# Antibody substitutions against a PqqD family protein

The target is a PqqD family protein from an Omnitrophica bacterium.

Target sequence: MSPDLFQAKISRNPKVAWQKIEDKIVAVHPEKRRIHIIYDSGVSIWEALAKPKRFEEIVDFILEDYEVGENIVNKDVGNFLKVLKDKELISLEE

Starting Fv, numbered sequentially along each chain: VH: QVQLVQSGAEVKKPGASVKVSCKASGYTFTNSYMHWVRQAPGQGLEYMGWIYFGIGETNYAQKFQGRVTMTRDTSISTVYMEVRRLRSDDTAVYYCATKVHRIRVWGQGTLVTVSS VL: DIVMTQSPSSLSASVGDRVTITCRASQNVRNRLHWYQHEPGKAPKLLIYAASKLAGGVTSRFSGSGSGTDFTLTISTLQPEDFATYYCLQTRFSQLTFGGGTKVDIK

The predicted pose of the binder on its target:
């Protein structure tokens, strides 16, 4: 049974090489050898994962920097984390 | 140091529009929200909405839906807030505000006076 | 929309007094509640964020407490520069909402 995104401890996938270039994150999945560009508010979510965090902790981190309402941040963070999971750029632990 | 500099005071007639600018300096606005707040004479602070500078996404308070438009020009680090169909109760000081590295920065305010 | 109710709407106090201002939210805002000080003609100044955290450069005479729906701002020993209007602001919900304000006047 796969860990639930909304309850797991989330971290950057350690096998992914990445670098911040200007205002974007360039990430390379070594096994799939695909390049992924993370930009805009996604950069802030990636930076929140400098240390492993649960979903609500990521939301709290974003809300400290973006005072726009928790319901909007929950939706945006959730959607972005699903994209990162599908691209295998993050790891989930229960 | 981060500064928000707003356009000057304006006098308008009822039914007209006003467009207030807010120029940021000393900061790159890539992942920033700009908020707009107003205060009518003798009244409290009233939240108007925000614009996300990166892609221009906006969220307006319900009271201002349909009358307020916020836009931005990334080449000059400037946001604009327009209020259409002005009424006398739109007379207020309008502020832009943003958060930079956990420090909140406010513009100096723009007085908009609506009178016949 | 959420309603933020401040009490009192105004008060008179002397230098040295302890001042307590309350804010009630119509819905649970957790700790997404902030306190601002405002003088007409100047930009608002953040005092307390996240219900209880002191903003940078703000004197420790100011403190905040509460969570959920009931919040308090306290000025332990009122000083001449503290005569202003104080606002709570909720940022849990996207239509950010100020309270009606509390004007603190000299007695």
């Amino acid at each position: 049974m796969s860990p639930d995104l909304f309850q797991a401890k989330i971290s950057r996938n350690p096998k992914v090489a990445w670098q911040k270039i200007e205002d974007k994150i360039v990430a390379v999945h070594p096994e799939k050898r695909r390049i992924h560009i993370i930009y805009d508010s996604g950069v802030s979510i990636w930076e929140a994962l400098a240390k492993p965090k649960r979903f609500e902790e990521i939301v709290d981190f974003i809300l400290e920097d973006y005072e726009v309402g928790e319901n909007i941040v929950n939706k945006d963070v959730g959607n972005f984390l699903k994209v990162l999971k599908d691209k295998e750029l993050i790891s989930l632990e229960e | 140091q981060v500064q928000l500099v707003q356009s000057g005071a304006e006098v308008k007639k009822p039914g007209a529009s006003v467009k207030v600018s807010c120029k940021a300096s000393g900061y790159t606005f890539t992942n920033s929200y700009m908020h707009w707040v107003r205060q009518a004479p003798g009244q409290g602070l009233e939240y108007m909405g925000w614009i996300y500078f990166g892609i221009g996404e906006t969220n307006y308070a319900q009271k201002f839906q349909g009358r307020v438009t916020m836009t931005r020009d990334t080449s000059i680090s400037t946001v604009y807030m327009e209020v259409r169909r002005l009424r006398s109760d739109d007379t207020a000081v309008y502020y832009c505000a943003t958060k930079v590295h956990r420090i909140r920065v406010w513009g100096q305010g723009t007085l908009v006076t609506v009178s016949s | 929309d959420i309603v933020m109710t401040q009490s009192p709407s105004s008060l008179s106090a002397s230098v040295g007094d302890r001042v307590t201002i309350t804010c009630r939210a119509s819905q649970n805002v957790r700790n997404r509640l902030h306190w601002y000080q405002h003088e007409p003609g100047k930009a608002p100044k953040l005092l307390i964020y996240a219900a209880s955290k002191l903003a940078g450069g703000v004197t420790s005479r100011f403190s905040g407490s509460g969570s959920g729906t009931d919040f308090t701002l306290t000025i332990s020993t009122l000083q001449p520069e503290d005569f202003a209007t104080y606002y709570c602001l909720q940022t849990r919900f996207s239509q950010l909402t100020f309270g009606g304000g509390t004007k603190v006047d000299i007695k």

All structures and effects here come from computational prediction, and none is confirmed by experiment.

## VH N31L and VL R30D/T91S

Problem: Does VH N31L with VL R30D/T91S improve predicted binding to the target?

Solution: No, it makes predicted binding worse. Neither the starting design nor this mutant, altered in CDR-H1, CDR-L1 and CDR-L3, can be placed reliably on the target, so contacts offer no explanation. The start remains the baseline.

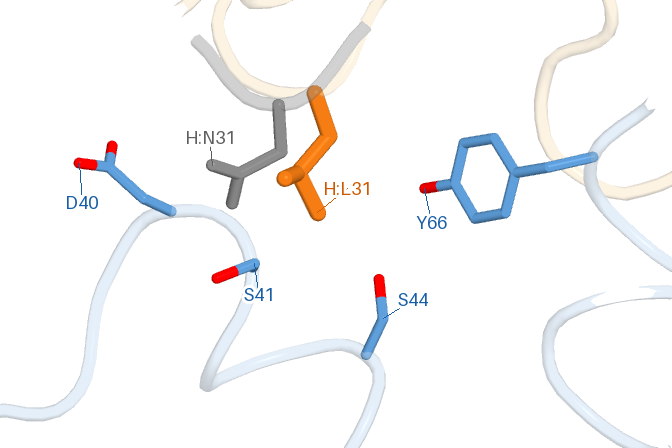
VH N31L near target Asp40, Ser44 and Tyr66, with the old binder overlaid on the new pose (old side chain gray, new orange, target residues blue). The close-ups each come from a single predicted structure, whose polar contacts are dashed; some don't hold up in repeat predictions, and the text doesn't count them.

## VH N31R

Problem: What's the verdict on VH N31R?

Solution: Favourable: predicted binding improves, and a defined pose emerges. Arg31 in CDR-H1 lies against target Asp40 and Val43, hydrogen-bonds to Ser44 and uses its backbone to bond to Tyr66. A long, positive side chain plausibly suits this acidic target, despite its nearby Lys20. This mutant becomes the baseline.

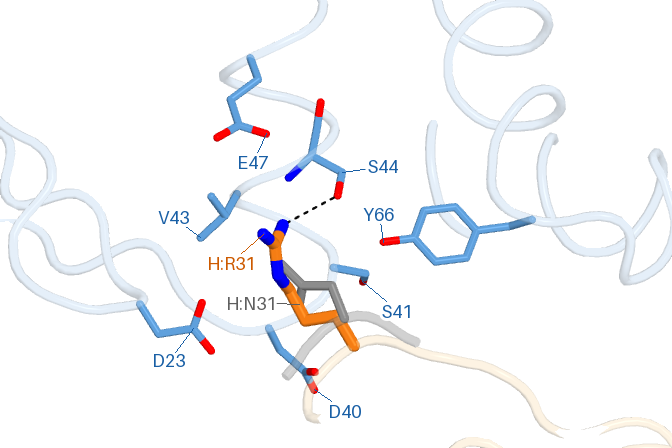
VH N31R with target Asp40, Val43, Ser44 and Tyr66.

## VH S32Y/Y52K and VL R32F

Problem: What is the expected affinity change for VH S32Y/Y52K with VL R32F?

Solution: An increase. VH Tyr32 reaches target Tyr66, where serine has no lasting contact. In CDR-H2, Lys52 replaces tyrosine's hydrogen bond to target Asp40 with a salt bridge and also bonds to Ser41. VL Phe32 gives up arginine's salt bridges to target Asp60 and Glu70, resting against Asp60 and Leu63. The credit cannot be divided, and all three carry forward.

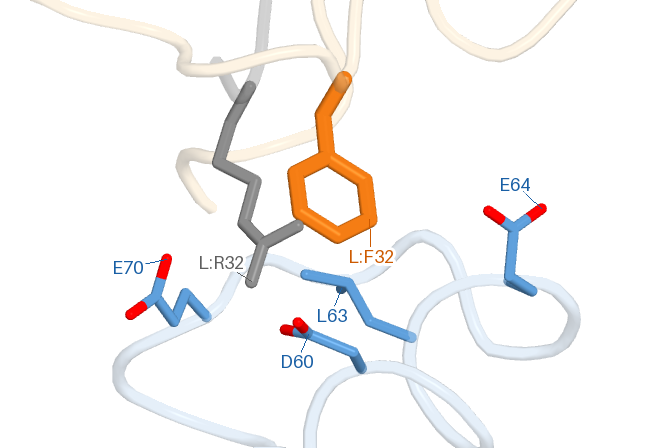
VL R32F with target Asp60, Leu63 and Glu70.

## VL F93M

Problem: Does VL F93M improve modelled binding?

Solution: No, it makes it worse. Phe93 in CDR-L3 only grazes target Gly69, whereas methionine meets Asn71. Elsewhere, VH Arg31 loses packing against target Asp23 and the contacts around Glu67 rearrange, which may outweigh the gain. The baseline stands.

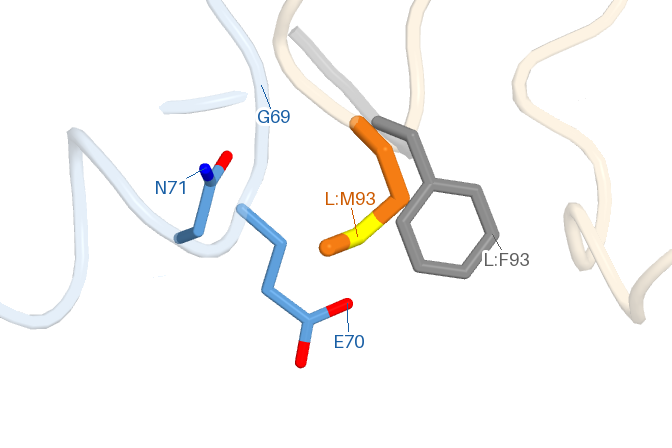
VL F93M with target Gly69, Glu70 and Asn71.

## VH R31M

Problem: What's the verdict on VH R31M?

Solution: Unfavourable, with much weaker predicted binding. In the baseline, Arg31 forms salt bridges with target Asp23 and Glu47 and bonds to Ser44. Methionine is long but uncharged and holds no stable contact, suggesting that length cannot replace arginine's polar tip. VH Lys52 also loses its bridge to target Asp40. Arg31 stays.

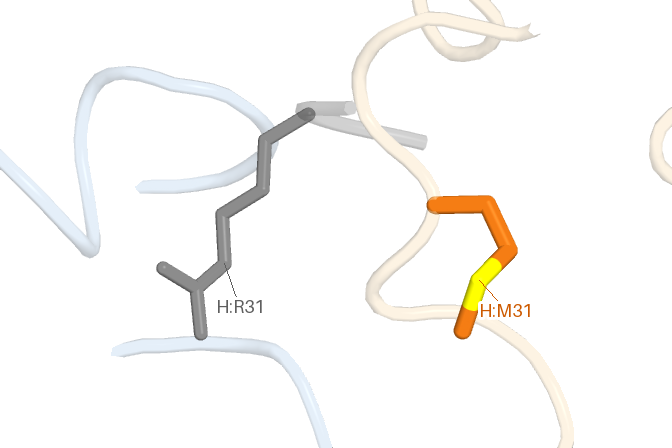
VH R31M, with the old binder overlaid on the new pose and no target residue close enough to draw.

## VH R31I and VL F93L

Problem: What is the expected affinity change for VH R31I with VL F93L?

Solution: A decrease. VH Ile31 loses all of arginine's contacts, while VL Leu93 brushes target Gly69 just as phenylalanine does. Given the methionine result, removing VH Arg31 is the likelier cause. Neither substitution is kept.

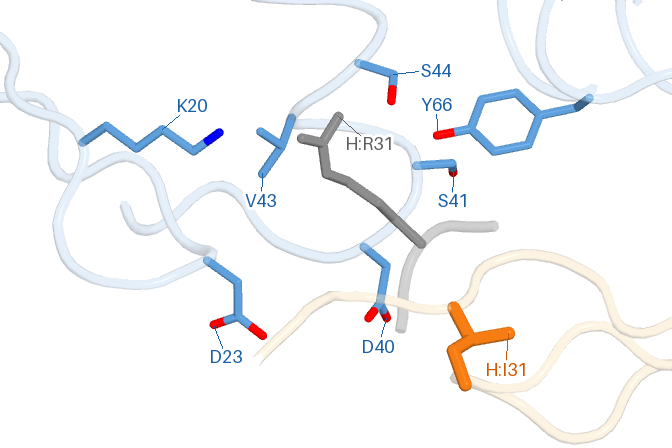
VH R31I with target Asp23, Asp40, Ser44 and Tyr66.

## VL T91F/L96N

Problem: Does VL T91F/L96N improve predicted binding?

Solution: Yes. Both original CDR-L3 residues lie against target Glu67. Phe91 keeps that contact and extends to hydrophobic Leu63, while Asn96 exchanges packing for a hydrogen bond to the Glu67 backbone. VL His34 also gains a bond to Glu67, and VH Lys52 a salt bridge to target Asp76. Either substitution or both may be responsible, and the pair joins the baseline.

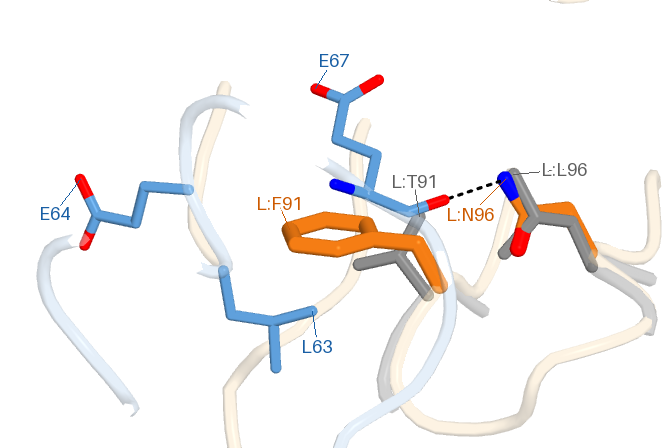
VL T91F/L96N with target Leu63, Glu64 and Glu67.

## VL Y49S/F93A

Problem: What's the verdict on VL Y49S/F93A?

Solution: Neutral. Predicted binding is essentially unchanged. Framework Tyr49 only skims target Glu64, and serine loses that touch. Ala93 remains marginal, beside target Val68 and Gly69. Neither ring appears to contribute much, and the baseline stays.

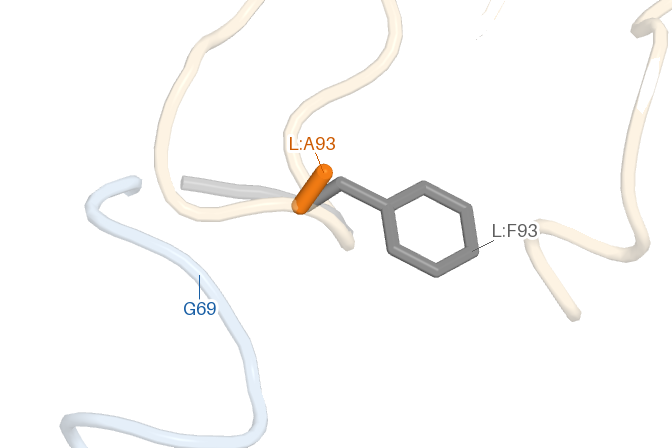
VL F93A with target Gly69.

## VH F53A

Problem: What is the expected affinity change for VH F53A?

Solution: An increase. Neither residue at this CDR-H2 position holds a contact, so the effect is probably indirect: removing the ring may let neighbouring CDR-H1 settle. VH Thr28 and Thr30 gain hydrogen bonds to target Asp23 and Asp40, respectively, and VH Tyr32 regains contact with target Tyr66, though VH Lys52 loses its bridge to Asp40. Ala53 enters the baseline.

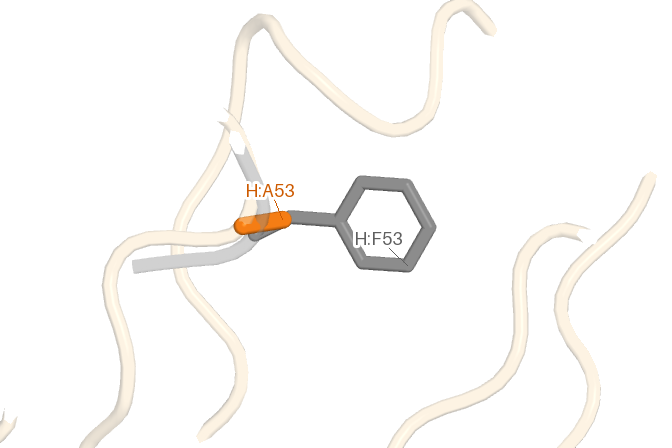
VH F53A, with no target residue close enough to draw.

## VH T30H

Problem: Does VH T30H improve computed binding?

Solution: No, it makes it worse. Threonine and histidine both hydrogen-bond to target Asp40, so the contacts leave the decline unexplained. The baseline keeps Thr30.

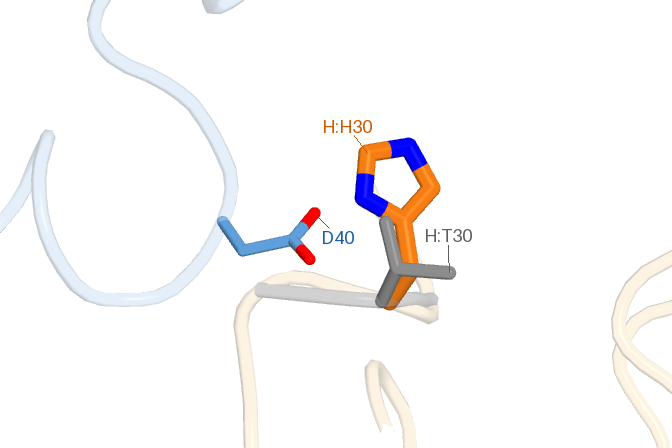
VH T30H with target Asp40.

## VH Y33R and VL F32W

Problem: What's the verdict on VH Y33R with VL F32W?

Solution: Unfavourable, with far weaker predicted binding and no reliable pose. In the baseline, VH Tyr33 rests on target Tyr66 and Val68, and VL Phe32 on Asp60 and Leu63. A charge in the first patch or a larger ring in the second could be disruptive. Both are discarded.

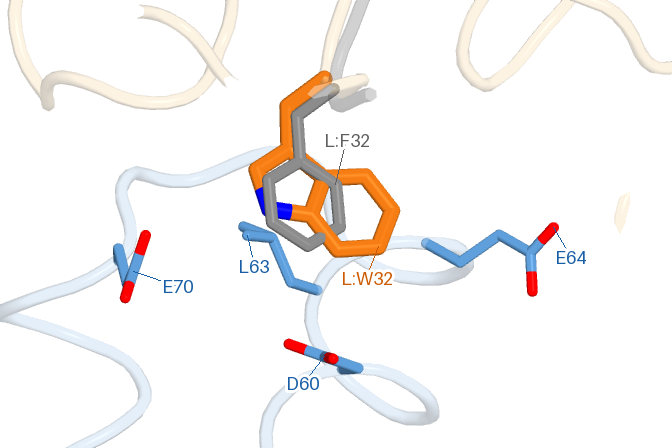
VL F32W with target Asp60, Leu63, Glu64 and Glu70.

## VH Y33L

Problem: What is the expected affinity change for VH Y33L?

Solution: A large decrease. Leucine still touches target Tyr66 and Val68, but VH His35 loses its bond to the Tyr66 backbone and VL His34 its packing on target Glu67. Tyrosine's flat ring may position this loop in a way that a branched chain cannot. Tyr33 stays.

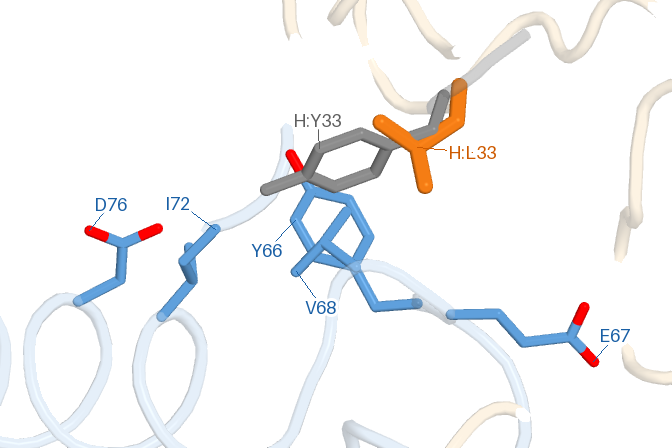
VH Y33L with target Tyr66, Glu67 and Val68.

## VH R102K

Problem: Does VH R102K improve predicted binding?

Solution: No, it's roughly neutral. Arg102 in CDR-H3 bonds to the target's Phe61 backbone, forms a salt bridge with Glu64 and lies against Phe61, Glu64 and Asp65. Lysine merely grazes Asp65, so a positive charge nearby may matter more than those particular contacts. The baseline is unchanged.

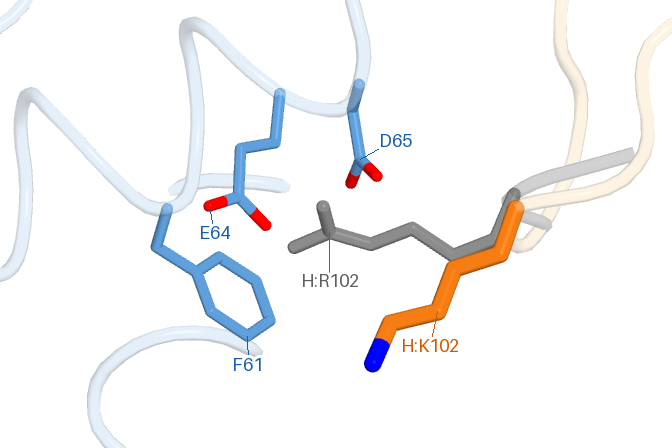
VH R102K with target Phe61, Glu64 and Asp65.

## VL N96Y

Problem: What's the verdict on VL N96Y?

Solution: Unfavourable, with much weaker modelled binding. Tyrosine keeps the bond to the target's Glu67 backbone, adds one to the Val68 backbone and packs against both. However, VH His35 and Arg102 lose their bonds to the backbones of target Tyr66 and Phe61. The bulky ring may displace its neighbours, so local gains can mislead. Asn96 stays.

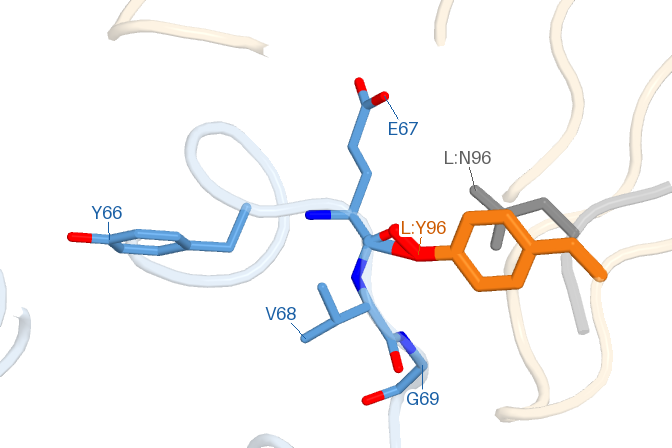
VL N96Y with target Glu67 and Val68.

## VH R102E and VL R30N

Problem: What is the expected affinity change for VH R102E with VL R30N?

Solution: A decrease. VH Glu102 loses arginine's contacts and introduces negative charge where target Glu64 and Asp65 could repel it. VL Asn30 forfeits salt bridges to target Asp60 and Glu70. Either charge change could be responsible, and neither carries forward.

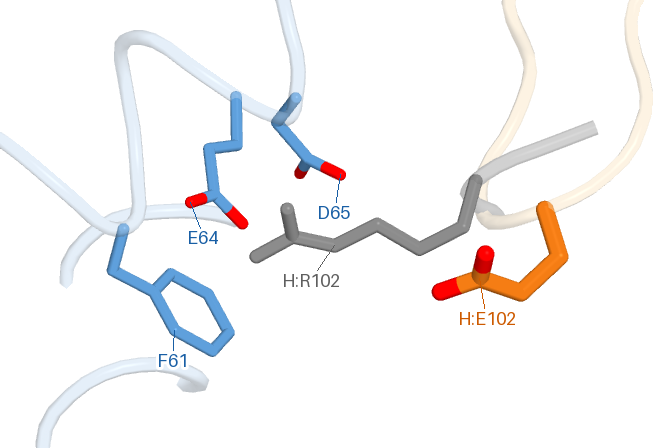
VH R102E with target Phe61, Glu64 and Asp65.

## VH Y32R/K52L/K99R

Problem: Does VH Y32R/K52L/K99R improve predicted binding?

Solution: No, it makes it far worse. Arg32 still meets target Tyr66 and adds a salt bridge to Asp65. In CDR-H3, Arg99 preserves lysine's links to the target's Glu64 backbone and Glu67. Leu52 loses the bonds to target Ser41 and Asp76, making it a plausible but unproven culprit. The baseline stands.

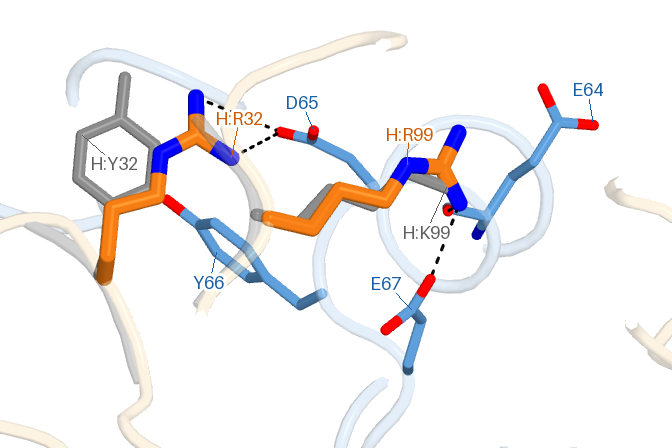
VH Y32R/K99R with target Glu64, Asp65, Tyr66 and Glu67.

## VH G54Q

Problem: What's the verdict on VH G54Q?

Solution: Neutral. Predicted binding hardly moves. Glycine in CDR-H2 scarcely reaches target Asp40, whereas glutamine lies against it and hydrogen-bonds to Ser41. The cost of desolvating and ordering a flexible side chain may cancel that gain. The baseline retains Gly54.

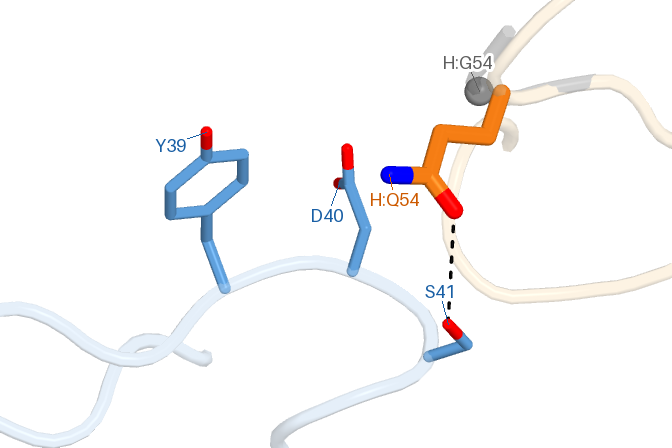
VH G54Q with target Tyr39, Asp40 and Ser41.

## VH T30L/H35Y

Problem: What is the expected affinity change for VH T30L/H35Y?

Solution: A large decrease. Nonpolar Leu30 loses threonine's hydrogen bond to target Asp40. Tyr35 bonds to the target's Glu67 backbone, where histidine bonds to that of Tyr66, and VH Arg102 loses its bond to target Phe61. Lost polarity and crowding could each contribute. Neither substitution is kept.

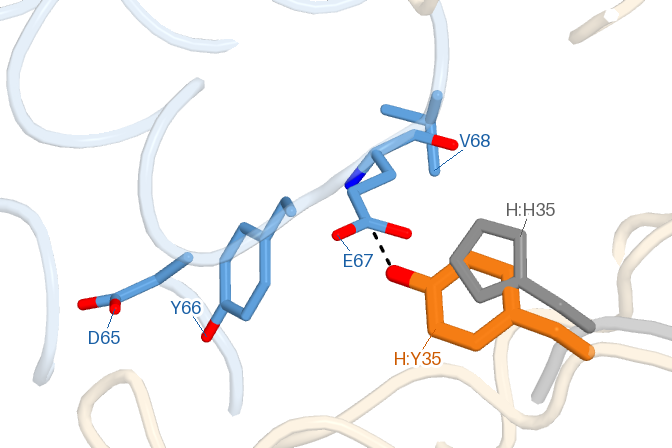
VH H35Y with target Tyr66, Glu67 and Val68.

## The best design and what the target wants

The best design carries VH N31R/S32Y/Y52K/F53A and VL R32F/T91F/L96N. It has a confidently modelled interface and far better predicted binding than the start.

Final sequences: VH: QVQLVQSGAEVKKPGASVKVSCKASGYTFTRYYMHWVRQAPGQGLEYMGWIKAGIGETNYAQKFQGRVTMTRDTSISTVYMEVRRLRSDDTAVYYCATKVHRIRVWGQGTLVTVSS VL: DIVMTQSPSSLSASVGDRVTITCRASQNVRNFLHWYQHEPGKAPKLLIYAASKLAGGVTSRFSGSGSGTDFTLTISTLQPEDFATYYCLQFRFSQNTFGGGTKVDIK

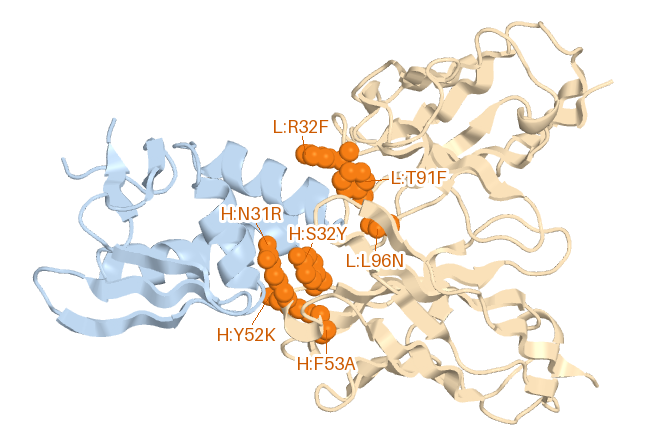
The final complex, with the target pale blue, the binder pale orange and side chains that differ from the start as orange spheres.

The predictions favour positive side chains facing the target's acidic surface. The clearest case is VH Arg31, which reaches target Asp23, Ser44 and Glu47. Charge pairs also link VH Lys52 to target Asp76, VH Lys99 and Arg104 to Glu67, and VL Arg30 and Arg92 to Glu70. Near target Glu64, VH position 102 accepts arginine or lysine.

The favoured design covers target Leu63, Tyr66 and Val68 with aromatic rings: VL Phe32 and Phe91, and VH Tyr32, Tyr33 and Trp50. Compact polar residues supply hydrogen bonds, VH Thr30 to target Asp40, and VH His35 and VL Asn96 to the backbone of target Tyr66 and Glu67. At VH position 53, alanine is preferred to phenylalanine.

The predictions argue against nonpolar residues at VH 31, leucine at VH 33, histidine at VH 30, methionine at VL 93 and tyrosine at VL 96. Less certainly, because they appear only in combinations, they disfavour glutamate at VH 102, leucine at VH 52 and tyrosine at VH 35.